Student: The target is a DUF4258 domain-containing protein from Sphingomonadaceae: MMGPENLNSAPYTGGRRATFTRHGAVRSQQRSVPHAVVDALIDFGEAEHDGRGAVRHFFSRRAWKTYSAYLGTEARHYERYRAAYVVLGEDGAVVTTGWRH

The starting nanobody, numbered sequentially along its chain, is: QVQLQESGGGLVQAGGSLRLSCTTSGLTDGIREISWFRQAPGEEREFVGAIKVLTGKTDYADSVKGRFTISRDNAKNTFYLQMNSLKTEDTAVYYCAALRLIDLDTVRFRRYWGQGTQVTVSS

Predicted complex (target, then binder):
Amino acid sequence: MMGPENLNSAPYTGGRRATFTRHGAVRSQQRSVPHAVVDALIDFGEAEHDGRGAVRHFFSRRAWKTYSAYLGTEARHYERYRAAYVVLGEDGAVVTTGWRH
Amino acid sequence: QVQLQESGGGLVQAGGSLRLSCTTSGLTDGIREISWFRQAPGEEREFVGAIKVLTGKTDYADSVKGRFTISRDNAKNTFYLQMNSLKTEDTAVYYCAALRLIDLDTVRFRRYWGQGTQVTVSS
């Protein structure tokens, strides 16, 4: 059941309207986390810090709920990314992306 | 391109409060997260807390949960760290850092650091 948040159905791209999300970004997801999902992990994800500046961003249950509400009806197309994470280094560079179990 | 200036540090009695400020300037569009770290002499830099710019969601280290609060003044490009119930172990140089999106197409980020402000908590 999707409420008023359905008006924001496009994938999140960090404050940029996502109505122009590239279609190729929905190909095989087993090998990589799409840029739109990395962007969402930064804005919606929960952060785990290693004490040295590296930060792992992932969707906690609450974070996923917030992101899903933002996505509206598009959320069903993004369920497989629920397990995604990204690690940023101290300088902010992407160190790795991956999948939680 | 992004400059960060911390202020508000100083000497405070245990149990007291201080509010630190982090003023951002330069190319501030694209900042997605403001975080606070601290470093005591001879120790590694320690995460304190962060705020997500777009959602306002905050996250804190366990050692400061319930005592420290991060907030924002939208009109001034300024973020605050309110520190209450201060303890001597909170003594450190406090740094703010901004995580900025620098390339929309590749979704690349850069973290910018301030110079730090000293907080000293006396017993």
């Amino acid at each position: 059941m999707m409420g008023p948040e359905n008006l924001n159905s496009a994938p999140y791209t960090g404050g940029r309207r996502a109505t122009f999300t590239r279609h190729g970004a929905v190909r095989s997801q087993q090998r990589s986390v799409p840029h739109a999902v990395v962007d969402a992990l930064i804005d919606f994800g929960e952060a785990e810090h290693d004490g040295r500046g590296a930060v792992r961003h992932f969707f906690s249950r609450r974070a996923w709920k917030t992101y899903s509400a933002y996505l509206g009806t598009e959320a069903r197309h993004y369920e497989r990314y629920r397990a995604a994470y990204v690690v940023l280094g101290e300088d902010g560079a992407v160190v790795t992306t991956g999948w939680r179990h | 391109q992004v400059q960060l200036q911390e202020s508000g540090g100083g000497l405070v009695q245990a149990g007291g409060s201080l509010r630190l400020s982090c003023t951002t300037s330069g190319l501030t569009d694209g900042i997605r997260e403001i975080s606070w770290f601290r470093q005591a002499p001879g120790e590694e830099r320690e995460f304190v807390g962060a705020i997500k710019v777009l959602t306002g969601k905050t996250d804190y280290a366990d050692s400061v949960k319930g005592r420290f609060t991060i907030s924002r003044d939208n009109a001034k490009n300024t973020f605050y760290l309110q520190m209450n119930s201060l303890k001597t172990e909170d003594t450190a140089v406090y740094y703010c850092a901004a995580l900025r999106l620098i390339d929309l197409d590749t979704v690349r980020f850069r973290r910018y650091w301030g110079q730090g402000t000293q907080v000293t908590v006396s017993s």

Tutor: Every structure and binding change here is computed from modelled interfaces, not measured.

Student: What does R32T+K57W do? Arg32 in CDR1 forms salt bridges with the target's Asp39 and Asp43 and rests against its Ile42. Lys57 in CDR2 grazes target Phe44 and Glu46.

Tutor: The mutant is predicted to bind far worse, with no reliable pose. Threonine lacks arginine's charge and reach, a plausible cause, although the bulky tryptophan could also contribute.

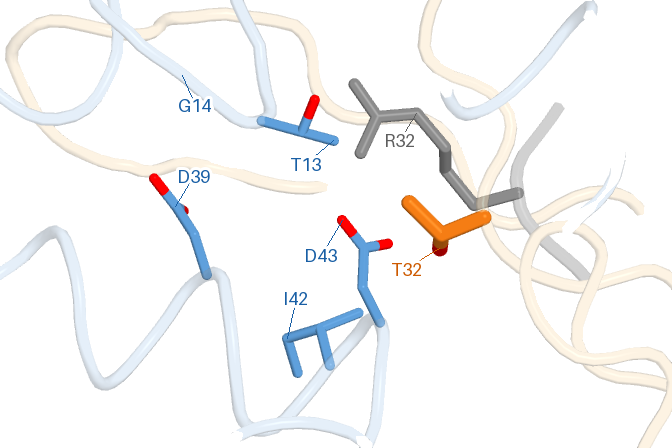
R32T near target Asp39, Ile42 and Asp43, with the old side chain gray, the new one orange and target residues blue. Here and below, any dashes link polar atoms that lie close in one sampled model; only those that persist from model to model count as bonds in the text.

Student: R32K+R111D changes Arg32 along with Arg111 in CDR3, which lies against target Glu90 and Asp91 and hydrogen-bonds to their backbone.

Tutor: Predicted affinity decreases sharply, and the pose is uncertain. Lysine keeps the positive charge, but aspartate may be repelled by that acidic loop. The two effects can't be separated.

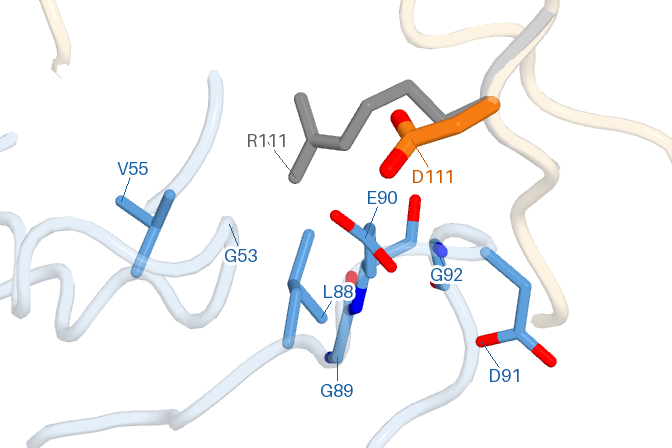
R111D overlaid on the earlier pose, near target Gly53, Glu90 and Asp91.

Student: And T55S? Thr55 in CDR2 packs against target Phe44.

Tutor: It ranks worse. The pose moves, serine only brushes target Asp43, and the binder's Leu54 loses its contact with that residue. Threonine's methyl group probably helps seat the loop against the aromatic ring.

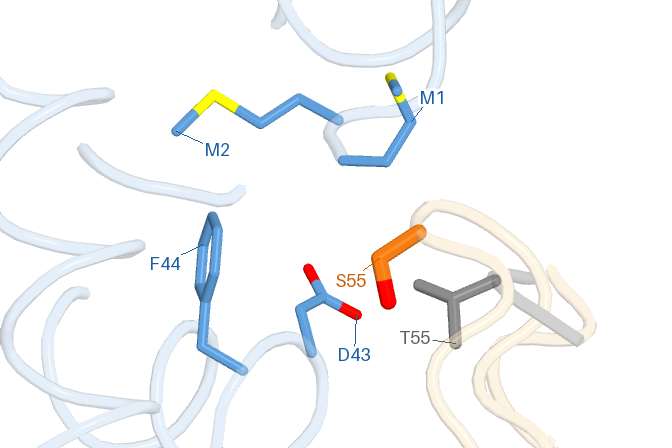
T55S beside target Asp43 and Phe44.

Student: T55K+L99Q replaces that threonine and Leu99 in CDR3, which touches target Ile42 and Leu88.

Tutor: The pair comes out behind in the prediction, without a dependable pose. Both mutations put more polar side chains against hydrophobic surfaces, so either could be costly.

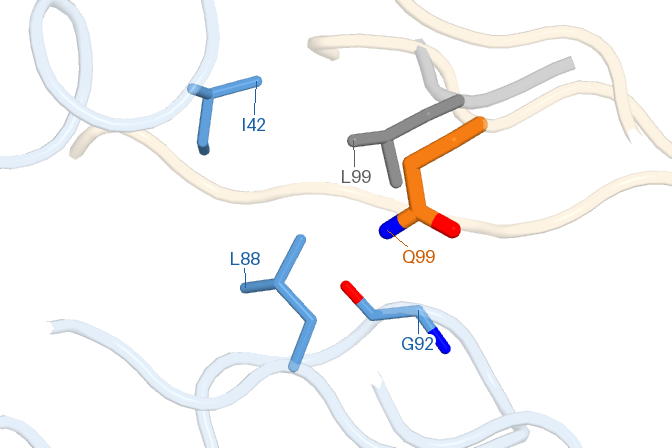
L99Q near target Ile42, Leu88 and Gly92.

Student: What about D59E+R110Y? Asp59 in CDR2 skims target Ala47, and Arg110 in CDR3 skims target Asp91 and Gly92.

Tutor: This is predicted to bind worse. In a shifted pose, Tyr110 remains peripheral, while Glu59 touches target Glu46 and Ala47 and hydrogen-bonds to the latter's backbone. Its negative charge near Glu46 might offset those gains, but neither mutation is isolated.

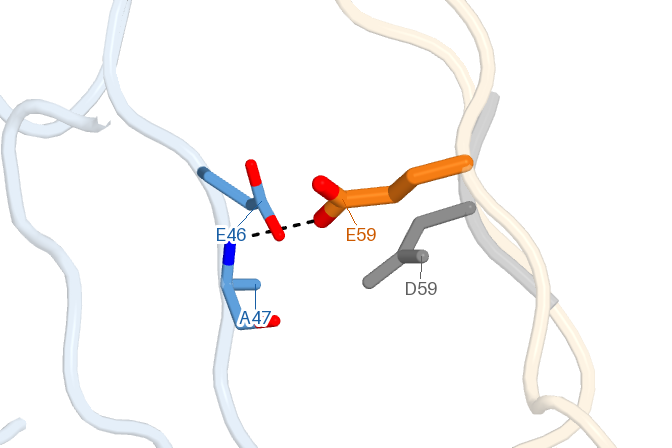
D59E beside target Glu46 and Ala47.

Student: R32S+K57R returns to the salt-bridging Arg32 and the lightly touching Lys57.

Tutor: It ranks far worse, and no convincing pose emerges. Position 57 keeps its charge, so I suspect mainly the short, neutral serine, which cannot replace arginine's salt bridges.

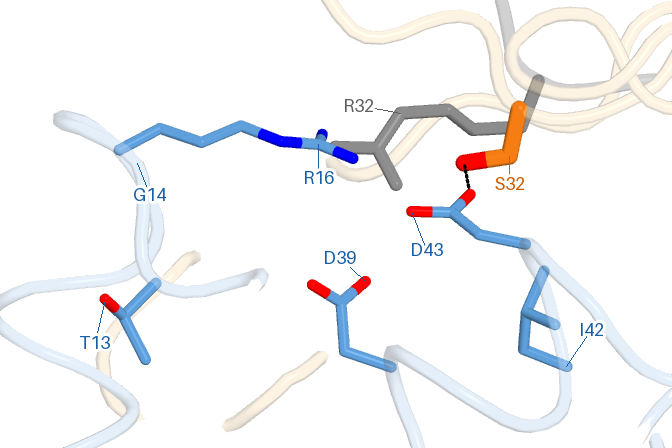
R32S near target Asp39, Ile42 and Asp43.

Student: How does L104F fare? Leu104 in CDR3 has no consistent contact with the target.

Tutor: It is predicted to be tolerated, ranking about level with the incumbent. The pose shifts and the ring meets target Arg16, apparently for little net gain, so we keep leucine.

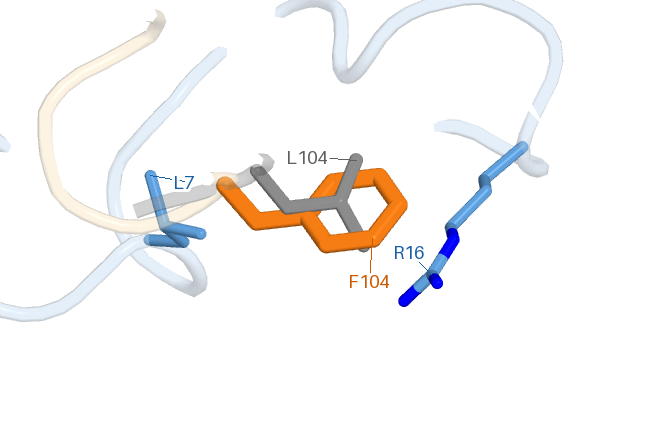
L104F near target Leu7 and Arg16.

Student: Next is K52R in CDR2. Lys52 touches target Ile42 and hydrogen-bonds to target His57 and the backbone of Ile42 and Gly45.

Tutor: Predicted affinity increases, making this the incumbent. Arginine keeps the backbone bonds, which suit its broad, donor-rich tip. The nanobody resettles: its framework Phe47 gains packing and a backbone hydrogen bond with target Gly51, and its Lys57 settles against target Glu46. The gain may come from this overall fit, despite losing the His57 bond and one from the binder's Trp113 to target Glu90.

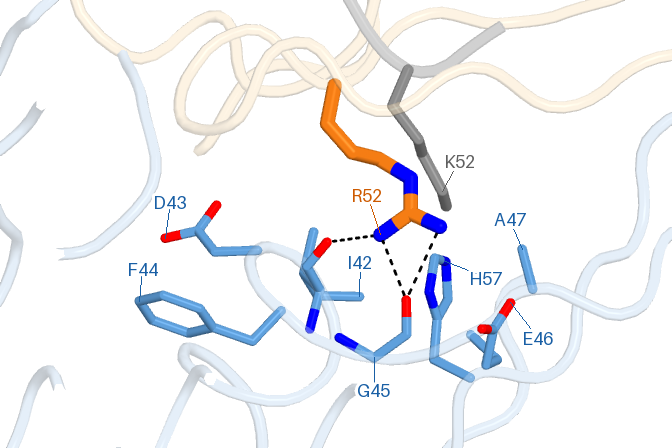
K52R near target Ile42, Gly45 and His57.

Student: What happens with L54D+G56N in CDR2? Leu54 lies against target Asp43 and Phe44, while Gly56 has no stable contact.

Tutor: The combination is predicted to be very damaging, and its pose is unresolved. Aspartate would bring like charge toward Asp43 and remove hydrophobic packing. Replacing glycine could also strain the loop.

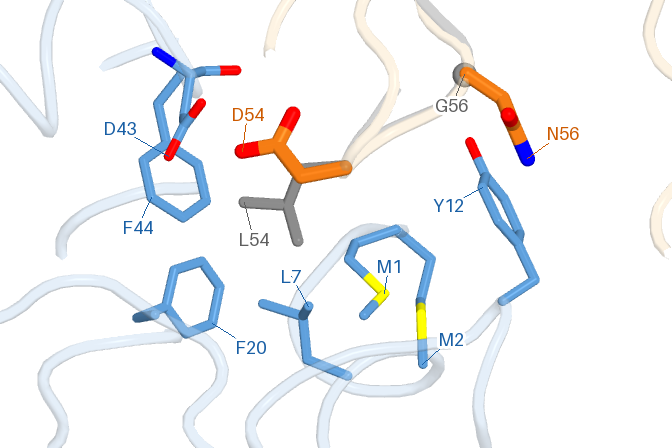
L54D+G56N overlaid on the earlier pose, near target Asp43 and Phe44.

Student: And L54W, changing that same leucine alone?

Tutor: Predicted binding is essentially unchanged, so leucine stays. Tryptophan only grazes target Leu7, while the binder's Thr55 gains a hydrogen bond to the backbone of target Asp43. That may compensate for the lost packing.

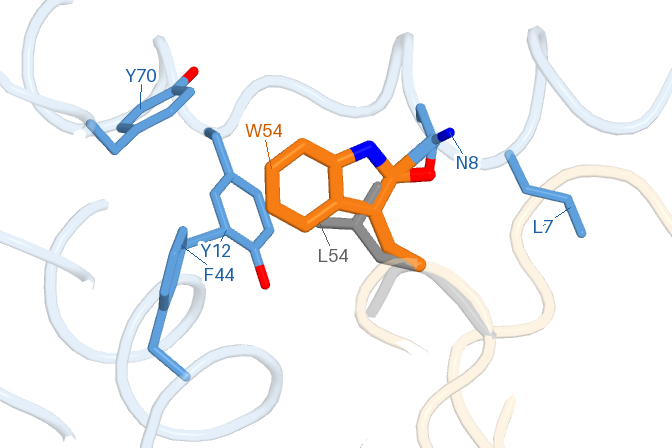
L54W near target Leu7, Phe44 and Tyr70, with the old binder overlaid on the new pose.

Student: T55A+K57D alters Thr55, against target Phe44, and Lys57, now salt-bridged to target Glu46.

Tutor: It falls far behind in the prediction, with no trustworthy pose. Alanine offers less surface for packing, and aspartate would turn attraction to Glu46 into repulsion. Both could matter.

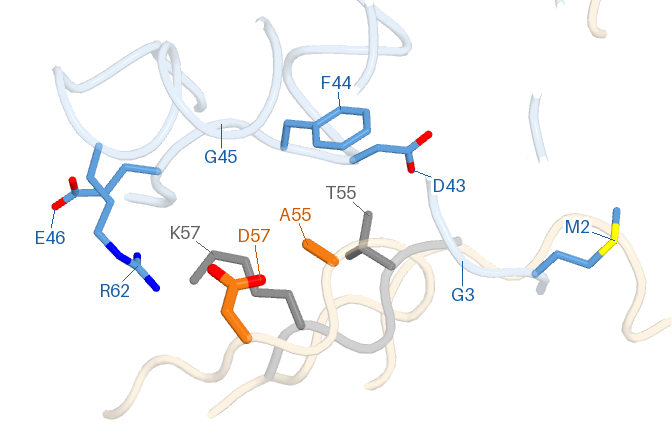
T55A+K57D near target Phe44 and Glu46.

Student: What of R32Y by itself, at the arginine bridging target Asp39 and Asp43?

Tutor: It is predicted to bind much worse, and the placement is uncertain. This isolates position 32. Tyrosine is large and can donate a hydrogen bond, but the paired aspartates seem to need arginine's charged tip.

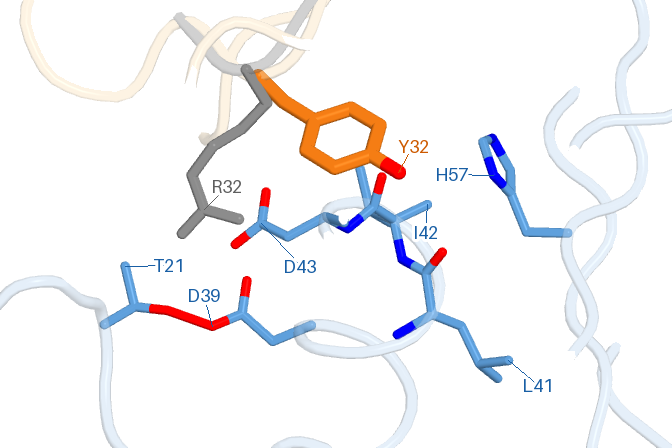
R32Y overlaid on the earlier pose, near target Asp39, Ile42 and Asp43.

Student: Then D59S? Asp59 now sits close to the like-charged target Glu46.

Tutor: The mutant ranks worse. Serine touches target Ala47, and the shifted binder gains contacts with target Ile42 and Glu90. However, its framework Phe37 and Phe47 lose their hold on target Gly53 and Gly51. Aspartate may support that framework fit despite the repulsion, though its own contacts don't show how.

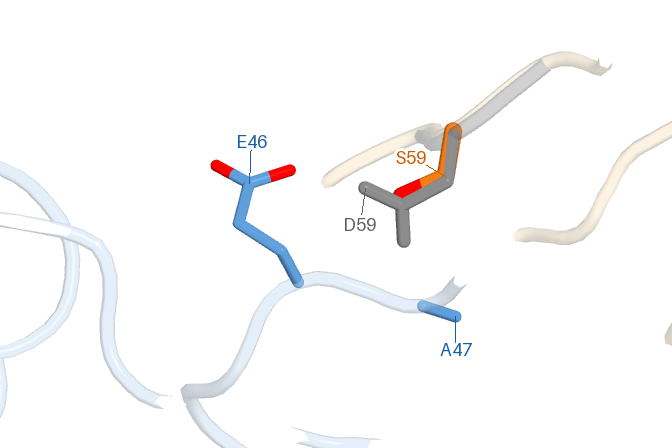
D59S near target Glu46 and Ala47, with the old binder overlaid on the new pose.

Student: Consider E33I+V107P. Glu33 in CDR1 brushes target His57, and Val107 in CDR3 rests on target His35 and Val38.

Tutor: Predicted affinity increases greatly, and both mutations enter the incumbent. Ile33 packs against target Ile42, and Pro107 against target Ala93. In the adjusted pose, the binder's Arg108 touches target His35 and salt-bridges to Asp39, its Thr55 bonds to the target's Asp43 backbone, and its Asp105 loses a bond to His35. Trading an acid for a hydrophobe plausibly suits this surface, and proline may stiffen CDR3, but neither earns separate credit.

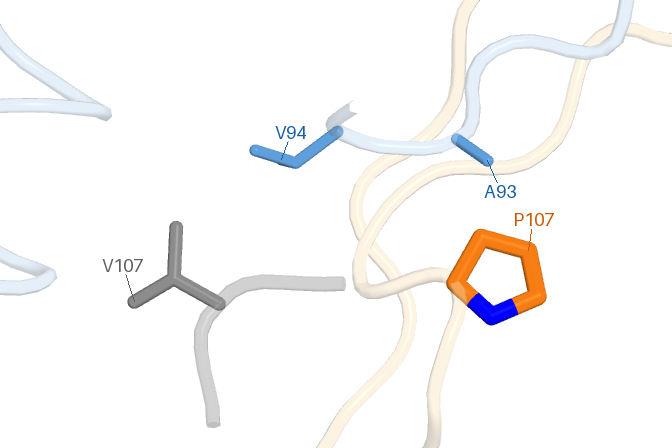
V107P near target Ala93 and Val94, with the old binder overlaid on the new pose.

Student: How about R32Y+F109Y? Arg32 still bridges the aspartates, and Phe109 in CDR3 nestles against target Val38, Ile42 and Val94.

Tutor: It ranks far below the incumbent. Both tyrosines hydrogen-bond to target Asp39, and Tyr109 keeps the hydrophobic contacts. But position 32 loses its salt bridges, and the binder's Lys57, Pro107 and Arg108 lose packing as the pose moves. Given R32Y's result alone, the missing arginine is the likelier cause.

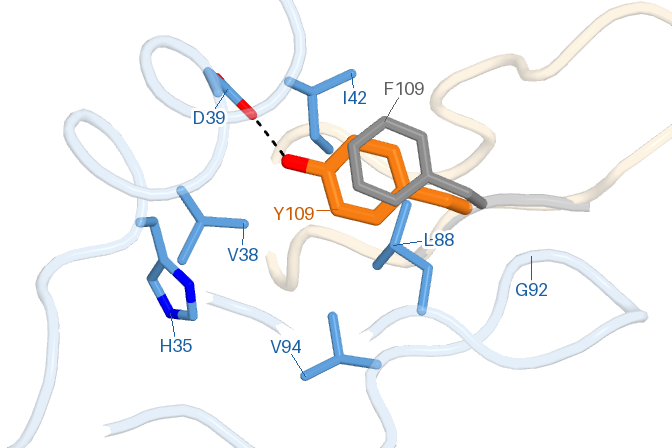
F109Y among target Val38, Asp39, Ile42 and Val94.

Student: T55P+F109I changes that phenylalanine and Thr55, which touches target Phe44 and bonds to the Asp43 backbone.

Tutor: The prediction puts it far behind, without a settled pose. Proline has no hydrogen-bond donor and may distort CDR2, while isoleucine may fill the hydrophobic patch less well than a ring.

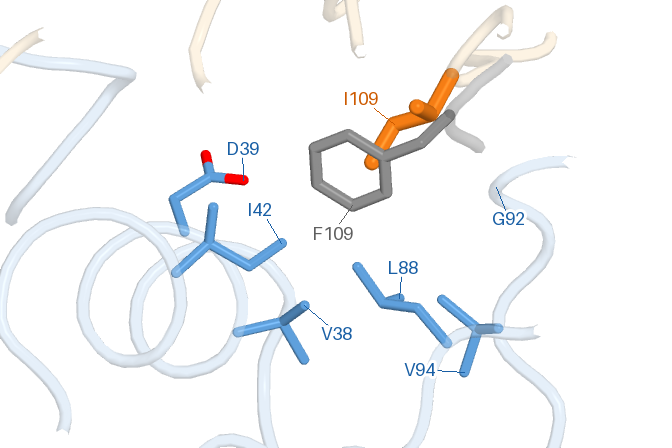
F109I overlaid on the earlier pose, near target Val38, Ile42 and Val94.

Student: And D59S+R111K? Asp59 remains near target Glu46. Arg111 hydrogen-bonds to the backbone of target Gly53, Glu90 and Asp91, and leans on Asp91.

Tutor: It is predicted to bind far worse. Ser59 has no lasting contact, and Lys111 keeps the Asp91 contacts but not the other bonds. The binder shifts, gaining contacts around target Ile42 but losing framework ones, including its Glu44 salt bridge to target Arg52. D59S already ranks worse alone, and lysine's narrower tip may add to the cost.

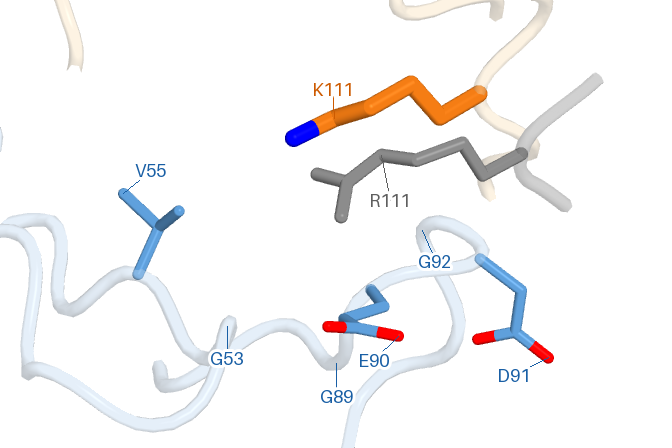
R111K near target Gly53, Glu90 and Asp91.

Student: L54I+D59Y replaces the same aspartate and Leu54, which contacts target Asp43 and Phe44.

Tutor: Predicted affinity drops steeply. Ile54 keeps only the Asp43 contact, and Tyr59 meets target Ala47. The pose changes, and the framework again slips off target Gly51 and Gly53. That echoes D59S and points toward position 59, though isoleucine may contribute.

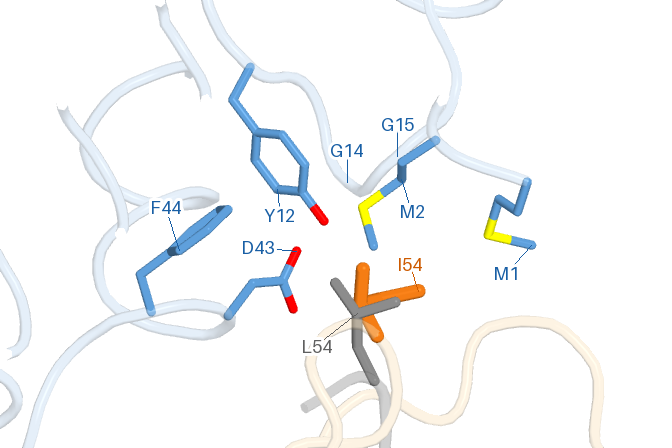
L54I beside target Asp43 and Phe44.

Student: What does L101N+F109Y do in CDR3? Leu101 skims target Asp39, and Phe109 sits on target Val38, Ile42 and Val94.

Tutor: The pair is predicted to be advantageous and becomes the incumbent. Both new side chains hydrogen-bond to Asp39, and Tyr109 keeps the ring's packing while also reaching target Leu88. The binder's Arg32 and Leu54 gain packing, its Arg108 leaves target His35, its Pro107 leaves target Ala93, and its Asp59 no longer crowds target Glu46. Hydrogen-bond donors probably suit Asp39 when Arg32 is retained, but neither mutation is tested alone.

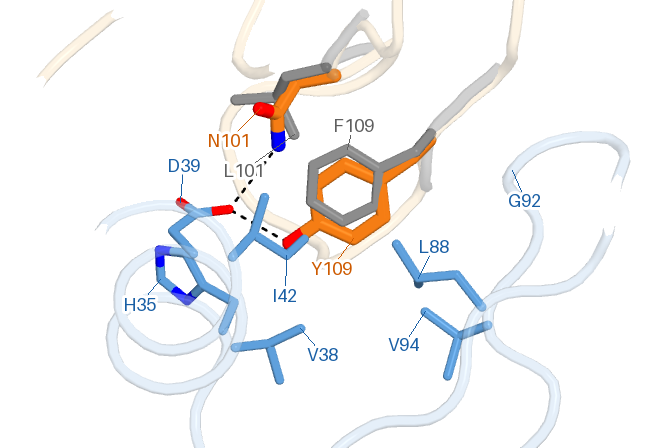
L101N+F109Y near target Val38, Asp39, Ile42, Leu88 and Val94.

Student: Which design is best overall?

Tutor: The one carrying E33I+K52R+L101N+V107P+F109Y. It ranks far better than the start, with a confidently predicted interface.

Its sequence is: QVQLQESGGGLVQAGGSLRLSCTTSGLTDGIRIISWFRQAPGEEREFVGAIRVLTGKTDYADSVKGRFTISRDNAKNTFYLQMNSLKTEDTAVYYCAALRNIDLDTPRYRRYWGQGTQVTVSS

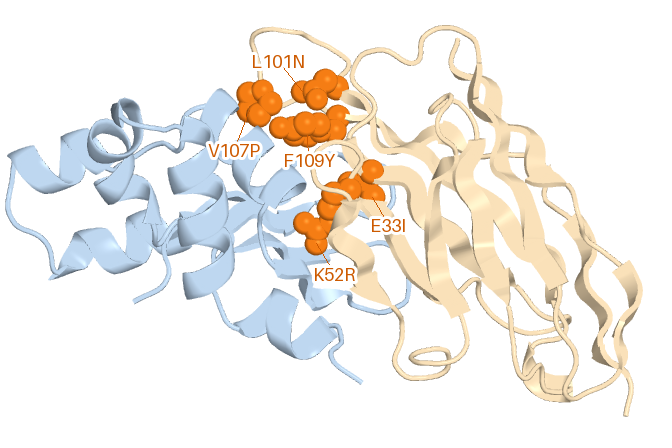
The final complex, with the target pale blue, the binder pale orange and side chains that differ from the start as orange spheres.

Student: So what does this target want from a binder?

Tutor: The predictions favor a charged and hydrogen-bonding grip on its helical Asp39 and Asp43, beside hydrophobic cover for its Val38, Ile42, Leu88 and Val94. The binder's Arg32 supplies the charge, with Asn101 and Tyr109 as donors. Its Ile33, Leu99, Pro107 and Tyr109 ring supply the cover, although these are only ever changed in pairs.

In CDR2, the favored residues are Arg52 for bonds to the target backbone, Thr55 against target Phe44, and Lys57 opposite target Glu46, with leucine or tryptophan at 54. Arg111 holds the backbone of the target's acidic loop, while framework Phe37, Glu44 and Phe47 hold the target stretch from His49 to Gly53.

The predictions argue against replacing Arg32, trimming Thr55, or putting acids at binder positions 54, 57 and 111, though the evidence on acids comes from double mutants. They also favor keeping Asp59, since relieving its apparent repulsion tends to come with a poorer framework fit.